Designing a nanobody against a Gammaproteobacteria nuclease

The target is a nuclease from a Gammaproteobacteria bacterium, possibly just one domain of it: MLAKSIYKIEAVKNIYSGDDLILLLDLGHDGLYRLTRCRLVGVDAPSTFNNDNEEAINLKNFVSKALNSSSDAYVEVSSYLNNSWLVTLYTKDKETQAYISLNQVLINNGYVFNKRPR

The starting binder is a nanobody of 124 residues: QVQLQESGGGLEQAGDSLRLSCAASGLTSDFTAIGWFRQAPGKEREFVAYIVPGYGPTYYTNSVKGRFTISRDNAKNTVYLQMNSLKPEDTAVYYCARGDFTKNPRRPENVDYWGQGTQVTVSS

The predicted pose of the binder on its target:
């Protein structure tokens, strides 16, 4: 039995950091939706607990604006954990009409190994 | 066609302020990054600051953080670099640069288009 691993993002409910957010996902089953805490696979974003953390705020704001500027975004699930799903976020580049992994954008800009881009 | 046109360079005293402008037409991607690099004589071109006009993230190199501010006026398709508390080590040719935030735009090899450069000279 193969489970569906790709879900449309219906709404962004909260963004806690660049790699930790709550999404309303369309499960593709007669309008069945799930409010799901999602963590970004391959991304180690700094916490926003201390509001003066510029790197954490930059990551959060980027993810927020990228998702809010597009109604054509989805997740691909790597793991269905009890407290959160481990996912890759995709959004559509308006210029190229191609889907872009937000996970990979963060990785390419160094938000995985150092809290400041280098 | 993408066009970058800098203005605002000049001669200043240490501690003074200067604002550079970059008119940047042809913004076509949500991930386009516009920013500034600088090159002092005998040194490699180094990253200063960038902004992503569509999504808004900004980044500054450590030596200018707190002194320089990058901003945009989307109605004029213009990016500004406000340079406060200038130091002699800020002396350089400043280049407006357009790159792509999906690739690290702080690296010169990821810049797609360069401006012609504007000289900033800061005397002690």
């Amino acid at each position: 039995m193969l489970a569906k691993s790709i879900y449309k993002i219906e709404a962004v409910k909260n963004i806690y950091s660049g790699d930790d957010l709550i999404l309303l996902l369309d499960l593709g089953h007669d309008g069945l939706y799930r409010l799901t805490r999602c963590r970004l696979v391959g991304v180690d974003a700094p916490s926003t607990f201390n509001n003066d953390n510029e790197e954490a705020i930059n990551l959060k704001n980027f993810v927020s604006k990228a998702l809010n500027s597009s109604s054509d975004a989805y997740v691909e699930v790597s793991s269905y954990l009890n407290n959160s799903w481990l996912v890759t976020l995709y959004t559509k580049d308006k210029e190229t009409q191609a889907y872009i992994s937000l996970n990979q954008v963060l990785i390419n800009n160094g938000y995985v190994f150092n809290k400041r881009p280098r | 066609q993408v066009q970058l046109q800098e203005s605002g360079g000049g001669l200043e005293q240490a501690g003074d302020s200067l604002r550079l402008s970059c008119a940047a037409s042809g913004l076509t991607s949500d991930f386009t990054a516009i920013g500034w690099f600088r090159q002092a004589p005998g040194k490699e071109r180094e990253f200063v600051a960038y902004i992503v006009p569509g999504y808004g993230p900004t980044y500054y190199t450590n030596s200018v953080k707190g002194r320089f501010t990058i901003s945009r006026d989307n109605a004029k398709n213009t990016v500004y670099l406000q340079m406060n508390s200038l130091k002699p080590e800020d002396t350089a040719v400043y280049y407006c640069a357009r790159g792509d935030f999906t690739k690290n735009p702080r690296r010169p090899e990821n810049v797609d288009y360069w401006g012609q450069g504007t000289q900033v000279t800061v005397s002690s």

Numbering runs sequentially along each chain, without an antibody scheme. All the structures and outcomes here are computational predictions, not measurements.

The site is largely helical and centres on a hydrophobic patch formed by the target's Phe62, Ile100, Leu102 and Val105. All three binder loops meet at target Phe62: CDR1 through Phe31, CDR2 through Tyr55 and Pro57, and CDR3 through Phe101. Around the polar rim, CDR1 reaches the target's charged Asp93, Lys94 and Glu95, CDR2 hydrogen-bonds to its Asn58, and CDR3 to its Asn108 and Asn109.

1. Tyr50Ile changes a CDR2 residue that only grazes target Asn109. The variant is predicted to leave the binder better able to bind the target, and it becomes the running best. Ile50 makes no persistent target contact, so the contacts do not explain the gain. Perhaps a smaller side chain lets the neighbouring loops settle more comfortably.

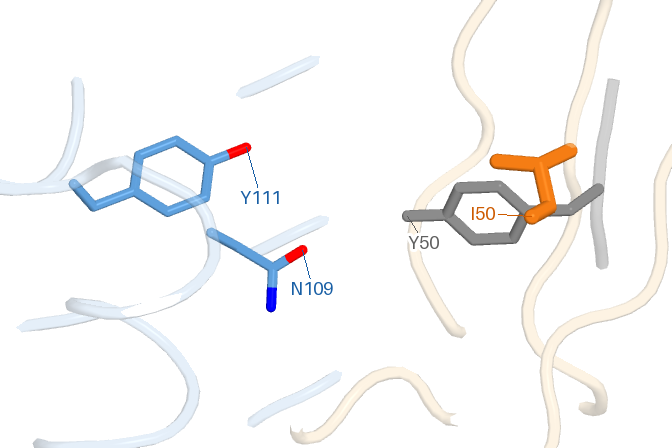
Tyr50Ile, with the old side chain in gray, the new one in orange, and target Asn109 and Tyr111 in blue. In every panel, a dashed line is a polar contact in that particular model; the description keeps to bonds found in a majority of the models.

2. Lys103Leu/Arg106Tyr removes positive charge from CDR3, where Lys103 brushes target Asn109 and Arg106 hydrogen-bonds to that residue's backbone. Set against the running best, its predicted binding is far inferior, and the pair is dropped. The variant cannot be placed reliably on the target. Losing the arginine's hydrogen bond is a plausible cause, though either change could be responsible.

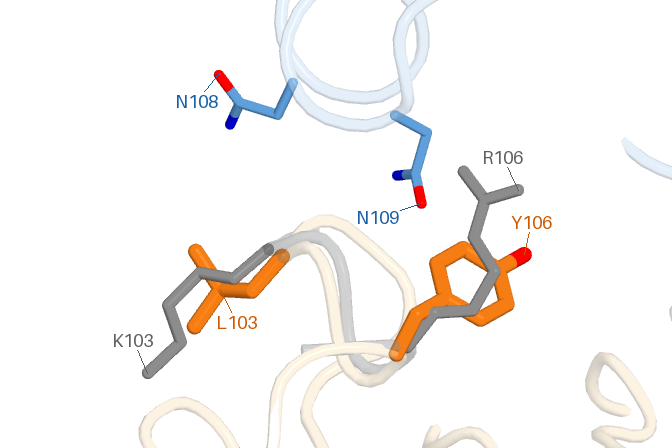
Lys103Leu/Arg106Tyr laid onto the earlier design's pose, beside target Asn108 and Asn109.

3. Thr28Ile replaces a CDR1 threonine that hydrogen-bonds to target Glu95. The change is expected to make the binder bind no differently, so Thr28 stays for now. Isoleucine has no hydroxyl and merely skims the glutamate, which suggests that this peripheral hydrogen bond is worth little.

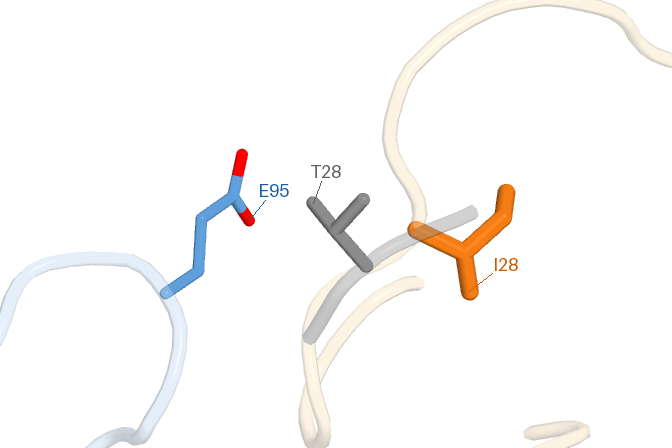
Thr28Ile next to target Glu95.

4. Tyr55Arg/Arg106Phe exchanges the CDR2 ring lying against target Lys65 and the CDR3 arginine bonded to the backbone of target Asn109. In the prediction this makes for a far worse binder, and neither change is kept. No dependable pose emerges. Arg55 would bring positive charge near the target's lysine, while a phenyl ring at 106 cannot donate the hydrogen bond, so both may hurt.

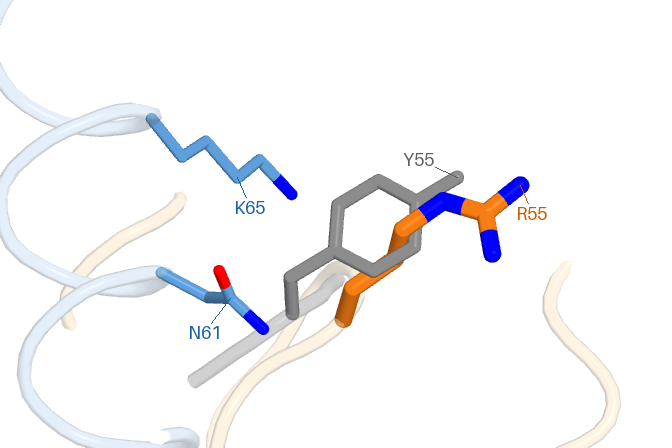
Tyr55Arg superposed on the earlier design's pose, with target Asn61 and Lys65.

5. Pro57Met/Phe101Trp enlarges two binder residues that rest on target Phe62, with Phe101 also contacting target Val105 and Asn109. The variant is computed to be less able to bind and is set aside. Met57 still reaches Phe62, but Trp101 retains only its packing and backbone hydrogen bond with Asn109. Elsewhere, binder Phe31 leaves target Leu102, and binder Tyr59 loses a hydrogen bond to target Tyr111. The indole may be too bulky here, although its effect is not isolated.

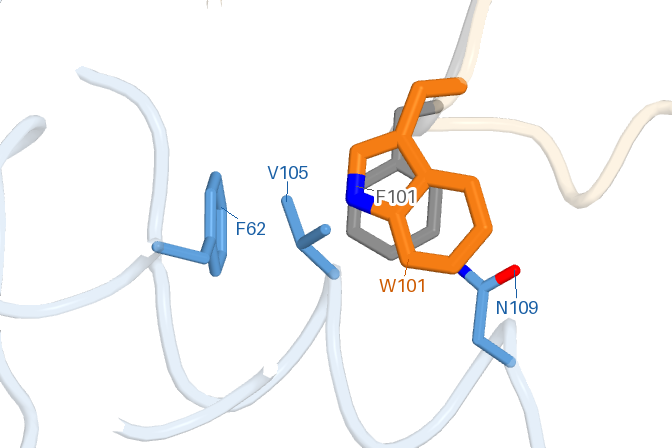
Phe101Trp among target Phe62, Val105 and Asn109.

6. Gly56Tyr puts a large ring on a CDR2 glycine in glancing contact with target Asn58. Its modelled binding is inferior to that of the running best, so the glycine remains. Tyr56 gains only a light touch on target Lys65. Glycine allows backbone angles that other residues resist, and the loop may need that freedom.

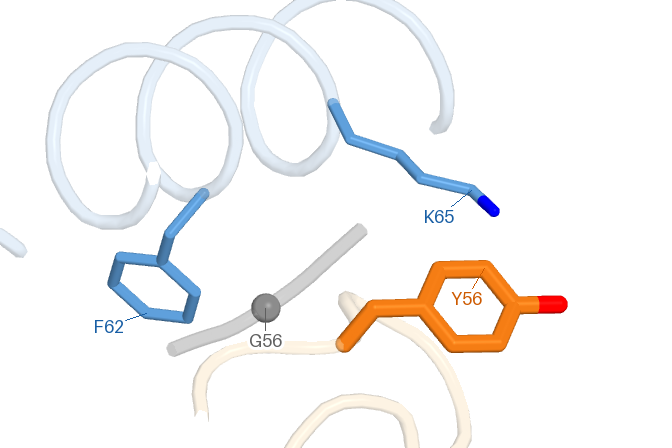
Gly56Tyr near target Phe62 and Lys65.

7. Pro53Gln/Pro57Tyr replaces two CDR2 prolines: Pro53 has no lasting target contact, and Pro57 sits against target Phe62. The pair is predicted to make the binder bind better, and both changes enter the running best. Gln53 stays off the target, whereas Tyr57 lies across target Asn58, Leu59 and Phe62 and hydrogen-bonds to target Tyr111. Binder Thr58 adds a hydrogen bond to target Asn58, and binder Tyr59 trades its bond to Tyr111 for packing against target Glu55. A ring with a polar tip seems well suited to this edge of the patch, but this trial alone cannot apportion the credit.

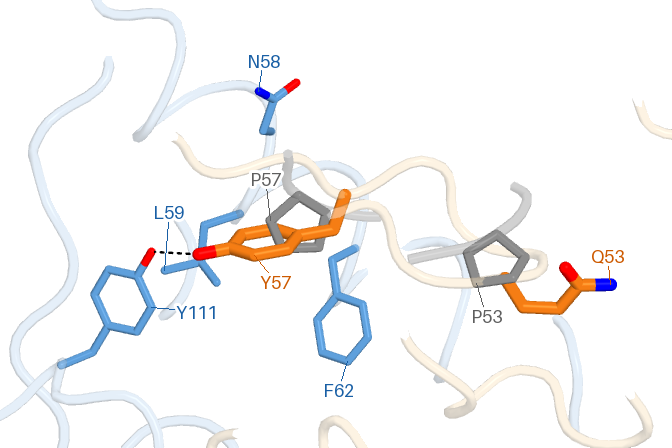
Pro53Gln/Pro57Tyr with target Asn58, Leu59, Phe62 and Tyr111.

8. Thr102Glu alters a CDR3 residue that nestles against target Ile100 and Val105 and makes a backbone hydrogen bond to target Asn108. This makes for a worse predicted binder, and the threonine is retained. Glu102 keeps the same contacts, so the cost probably lies in its chemistry: a carboxylate beside hydrophobic side chains gives up water with no countercharge in return.

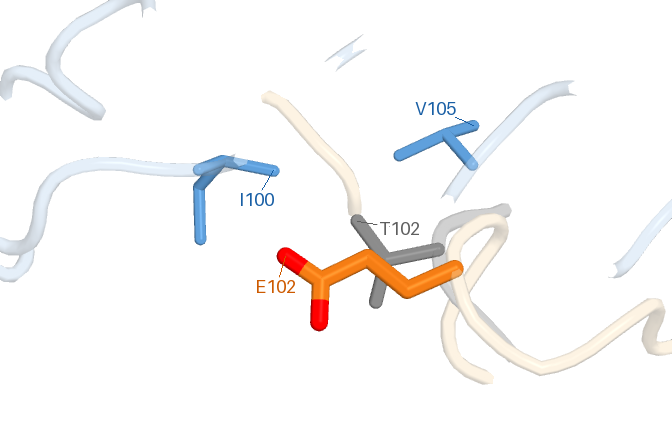
Thr102Glu beside target Ile100 and Val105.

9. Tyr57Arg replaces the binder ring that spans target Asn58, Leu59 and Phe62 and bonds to target Tyr111. The variant is expected to be far less able to bind, so Tyr57 stays. There is no trustworthy pose from which to read new contacts. Most likely a flexible, charged side chain is a poor substitute for a ring over leucine and phenylalanine, even with target Glu55 nearby.

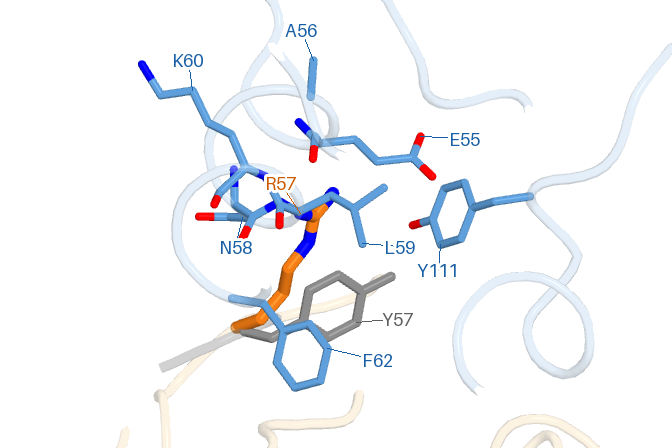
Tyr57Arg laid onto the earlier design's pose, near target Glu55, Asn58, Leu59, Phe62 and Tyr111.

10. Thr28Ile/Asp100Asn revisits binder Thr28, now only just in touch with target Glu95, and neutralises a CDR3 aspartate that has no stable target contact. Against the running best, its computed binding is superior, and both changes are carried forward. Neither new residue gains a contact, and binder Phe31 slips off target Leu102, so the interface offers no clear explanation. Since Thr28Ile alone is neutral in trial 3, removing the charge is the likelier cause, though Asp100Asn is not tested alone and the background has changed.

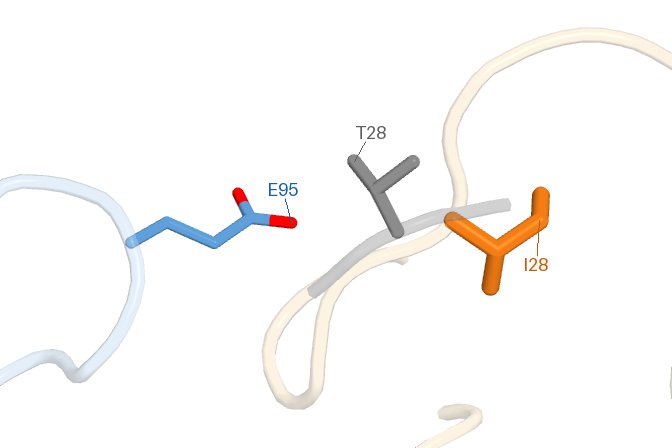
Thr28Ile alongside target Glu95.

11. Gln53Pro restores the original CDR2 proline in place of a glutamine that holds nothing on the target. The reversion is modelled to make the binder bind better and gives the new running best. Pro53 also stays clear of the target, but binder Ser29 and the backbone of binder Asp30 gain hydrogen bonds to target Asp93, even though this brings the two aspartates close. Proline may stiffen CDR2 and help seat the adjacent CDR1. The result also points to Tyr57 as the useful change in trial 7.

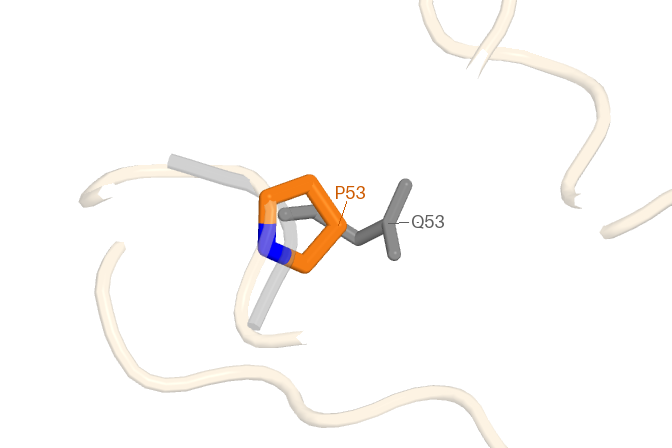
Gln53Pro, with no target residue near enough to be drawn.

12. Tyr55Phe/Phe101Tyr removes a hydroxyl from one binder ring and adds one to another. Tyr55 covers target Phe62, Lys65 and Ala66, while Phe101 sits among target Phe62, Val105 and Asn109. The prediction is a far worse binder, and the running best stands. No convincing complex is obtained. Burying a hydroxyl at 101 could be costly, but so could losing the one at 55.

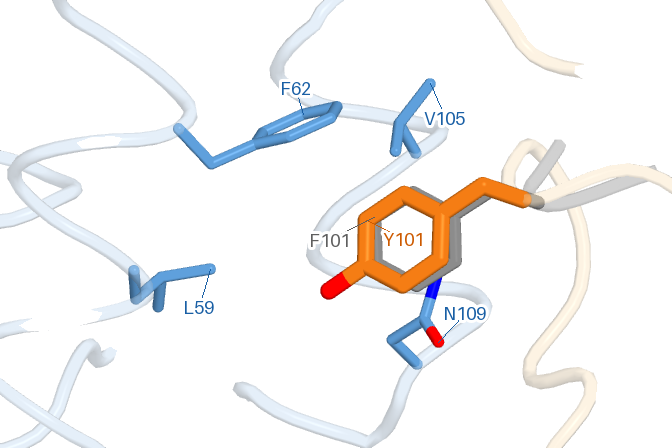
Phe101Tyr with target Leu59, Phe62, Val105 and Asn109.

13. Tyr55Gln/Tyr59Phe changes two CDR2 tyrosines, the first resting on target Phe62, Lys65 and Ala66 and the second on target Glu55. The variant is predicted to be much less able to bind and is discarded. Gln55 keeps Phe62 and hydrogen-bonds to the Ala66 backbone but no longer covers Lys65. Phe59 keeps Glu55 and also reaches target Pro117 and Arg118. Meanwhile binder Ser29 and Asp30 lose their hold on target Asp93. The new contacts apparently cannot repay these losses, whichever change causes them.

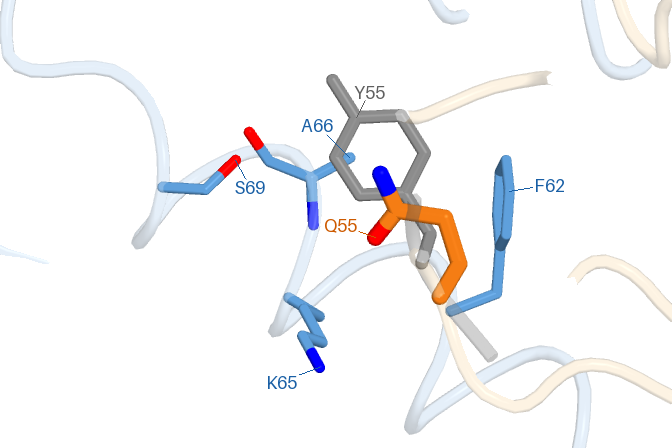
Tyr55Gln against target Phe62, Lys65, Ala66 and Ser69.

14. Ser29Ile/Tyr59His alters both flanks of the interface, where binder Ser29 hydrogen-bonds to target Asp93 and binder Tyr59 leans on target Glu55. Compared with the running best, its expected binding is far inferior, and neither change survives. Its position on the target is uncertain. Isoleucine cannot replace the serine's hydroxyl and histidine offers a smaller ring, so either could contribute.

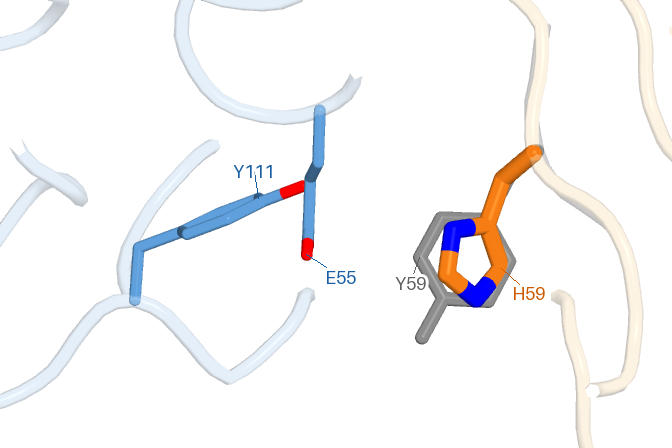
Tyr59His superposed on the earlier design's pose, beside target Glu55 and Tyr111.

15. Ile28Tyr/Asn104Ser changes the CDR1 residue that skims target Glu95 and a CDR3 asparagine that bonds to the backbone of target Asn108 and lies against target Asn109. Together they are computed to make the binder bind worse, and both are dropped. Tyr28 and Ser104 reproduce the old contacts, which leaves the loss unexplained.

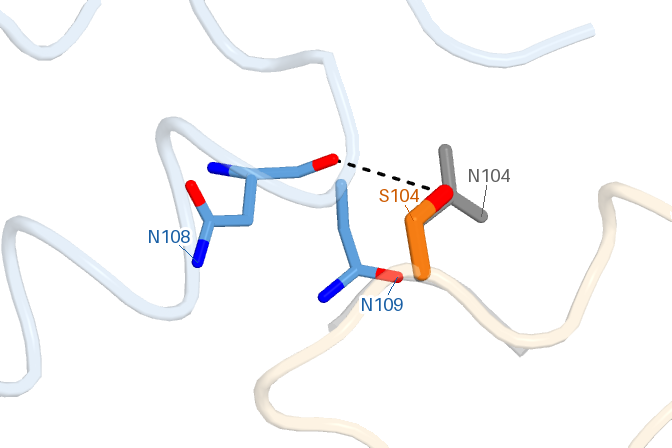
Asn104Ser next to target Asn108 and Asn109.

16. Asp30Glu lengthens a closely fitted CDR1 acid. Asp30 packs and hydrogen-bonds with target Asp93 and Lys94 and forms a salt bridge to the lysine, despite the nearby negative charges of target Asp93 and Glu95. The change makes for a worse binder in the prediction, so Asp30 stays. Glu30 keeps the salt bridge and remains near Asp93, but the packing and hydrogen bonds go, and binder Ser29 switches from Asp93 to Glu95. With charge unchanged, the extra methylene probably spoils the fit.

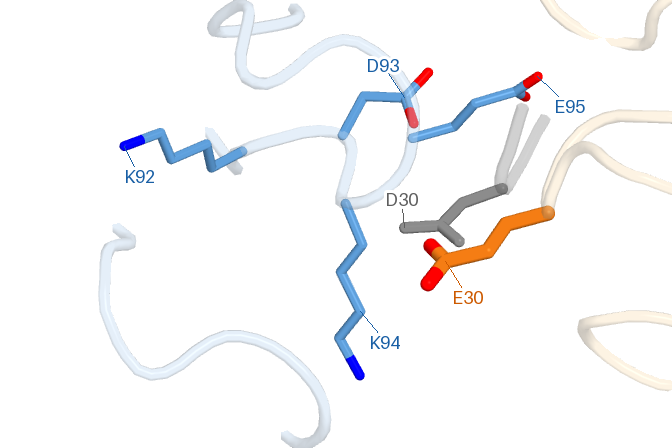
Asp30Glu with target Lys92, Asp93, Lys94 and Glu95.

17. Phe31Tyr/Pro105Tyr adds a hydroxyl to the CDR1 ring lodged among target Phe62, Asp93, Ile100 and Leu102, and replaces a CDR3 proline that brushes target Asn109. The variant is modelled as far less able to bind and is not kept. Tyr31 holds only Phe62 and Ile100, binder Ser29 and Asp30 lose their bonds to Asp93, and binder Lys103 gains a backbone hydrogen bond to Asn109. The hydroxyl may lever CDR1 away from its hydrophobic seat, though the proline change may share the blame.

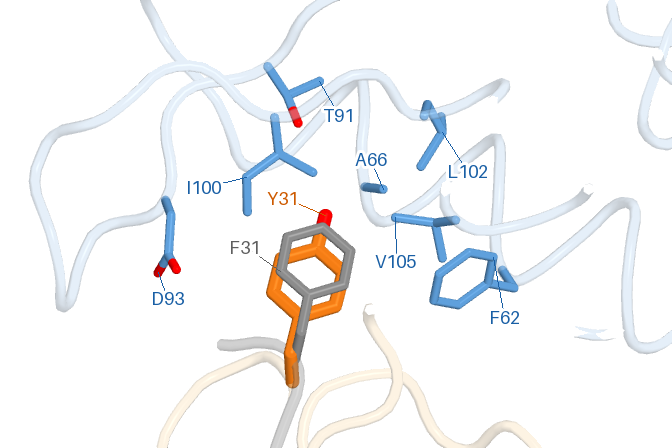
Phe31Tyr among target residues including Phe62, Asp93, Ile100 and Leu102.

18. Pro105Ala changes only that CDR3 proline, with its faint contact to target Asn109. Its predicted binding is inferior to that of the running best, and the proline remains. Ala105 touches Asn109 just as lightly, and binder Lys103 again gains a backbone hydrogen bond to it. Both replacements at 105 come with that bond and a poorer outcome, suggesting that the proline holds CDR3 in a more useful shape.

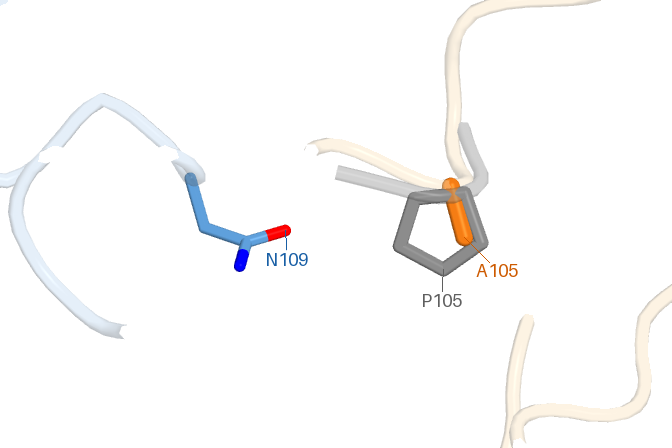
Pro105Ala beside target Asn109.

The best design overall comes from trial 11. It carries Thr28Ile/Tyr50Ile/Pro57Tyr/Asp100Asn, has a confidently modelled interface, and is predicted to bind far better than the starting nanobody.

Its sequence is: QVQLQESGGGLEQAGDSLRLSCAASGLISDFTAIGWFRQAPGKEREFVAIIVPGYGYTYYTNSVKGRFTISRDNAKNTVYLQMNSLKPEDTAVYYCARGNFTKNPRRPENVDYWGQGTQVTVSS

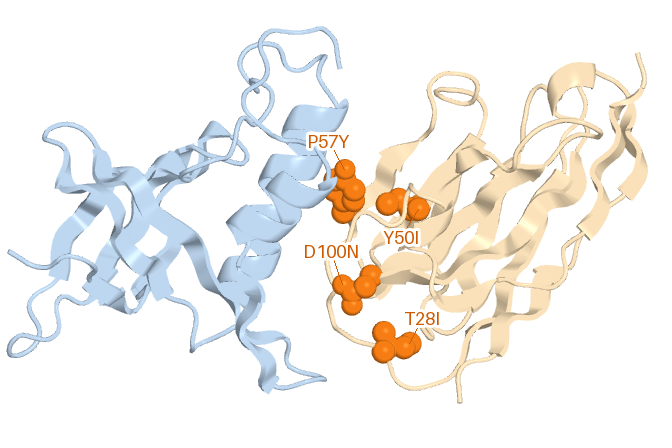
The whole final complex, with the target in pale blue, the binder in pale orange, and side chains that differ from the start as orange spheres.

Against this target, the predictions favor a cluster of aromatic rings around target Phe62. Binder Phe31 and Phe101 cover the hydrophobic centre, Tyr55 lies along the helix, and Tyr57 packs at the edge while hydrogen-bonding to target Tyr111. Every variant that alters one of these rings fares worse, although only Tyr57Arg does so as a single change. Beside them, binder Tyr59 rests on target Glu55, and a small, uncharged binder Thr102 suits target Val105.

At the rim, the predictions favor polar groups of fitting length: binder Ser29 and Asp30 against target Asp93 and Lys94, binder Thr58 against target Asn58, and binder Asn104 and Arg106 against the backbone of target Asn108 and Asn109. Binder residues with little or no contact matter too, with Ile50, Pro53, Gly56, Pro105 and probably Asn100 preferred, perhaps because they shape the loops. The predictions argue against arginine at binder position 57, an acid at 102 or a longer acid at 30 and, less certainly, against extra bulk or hydroxyls on the central phenylalanines.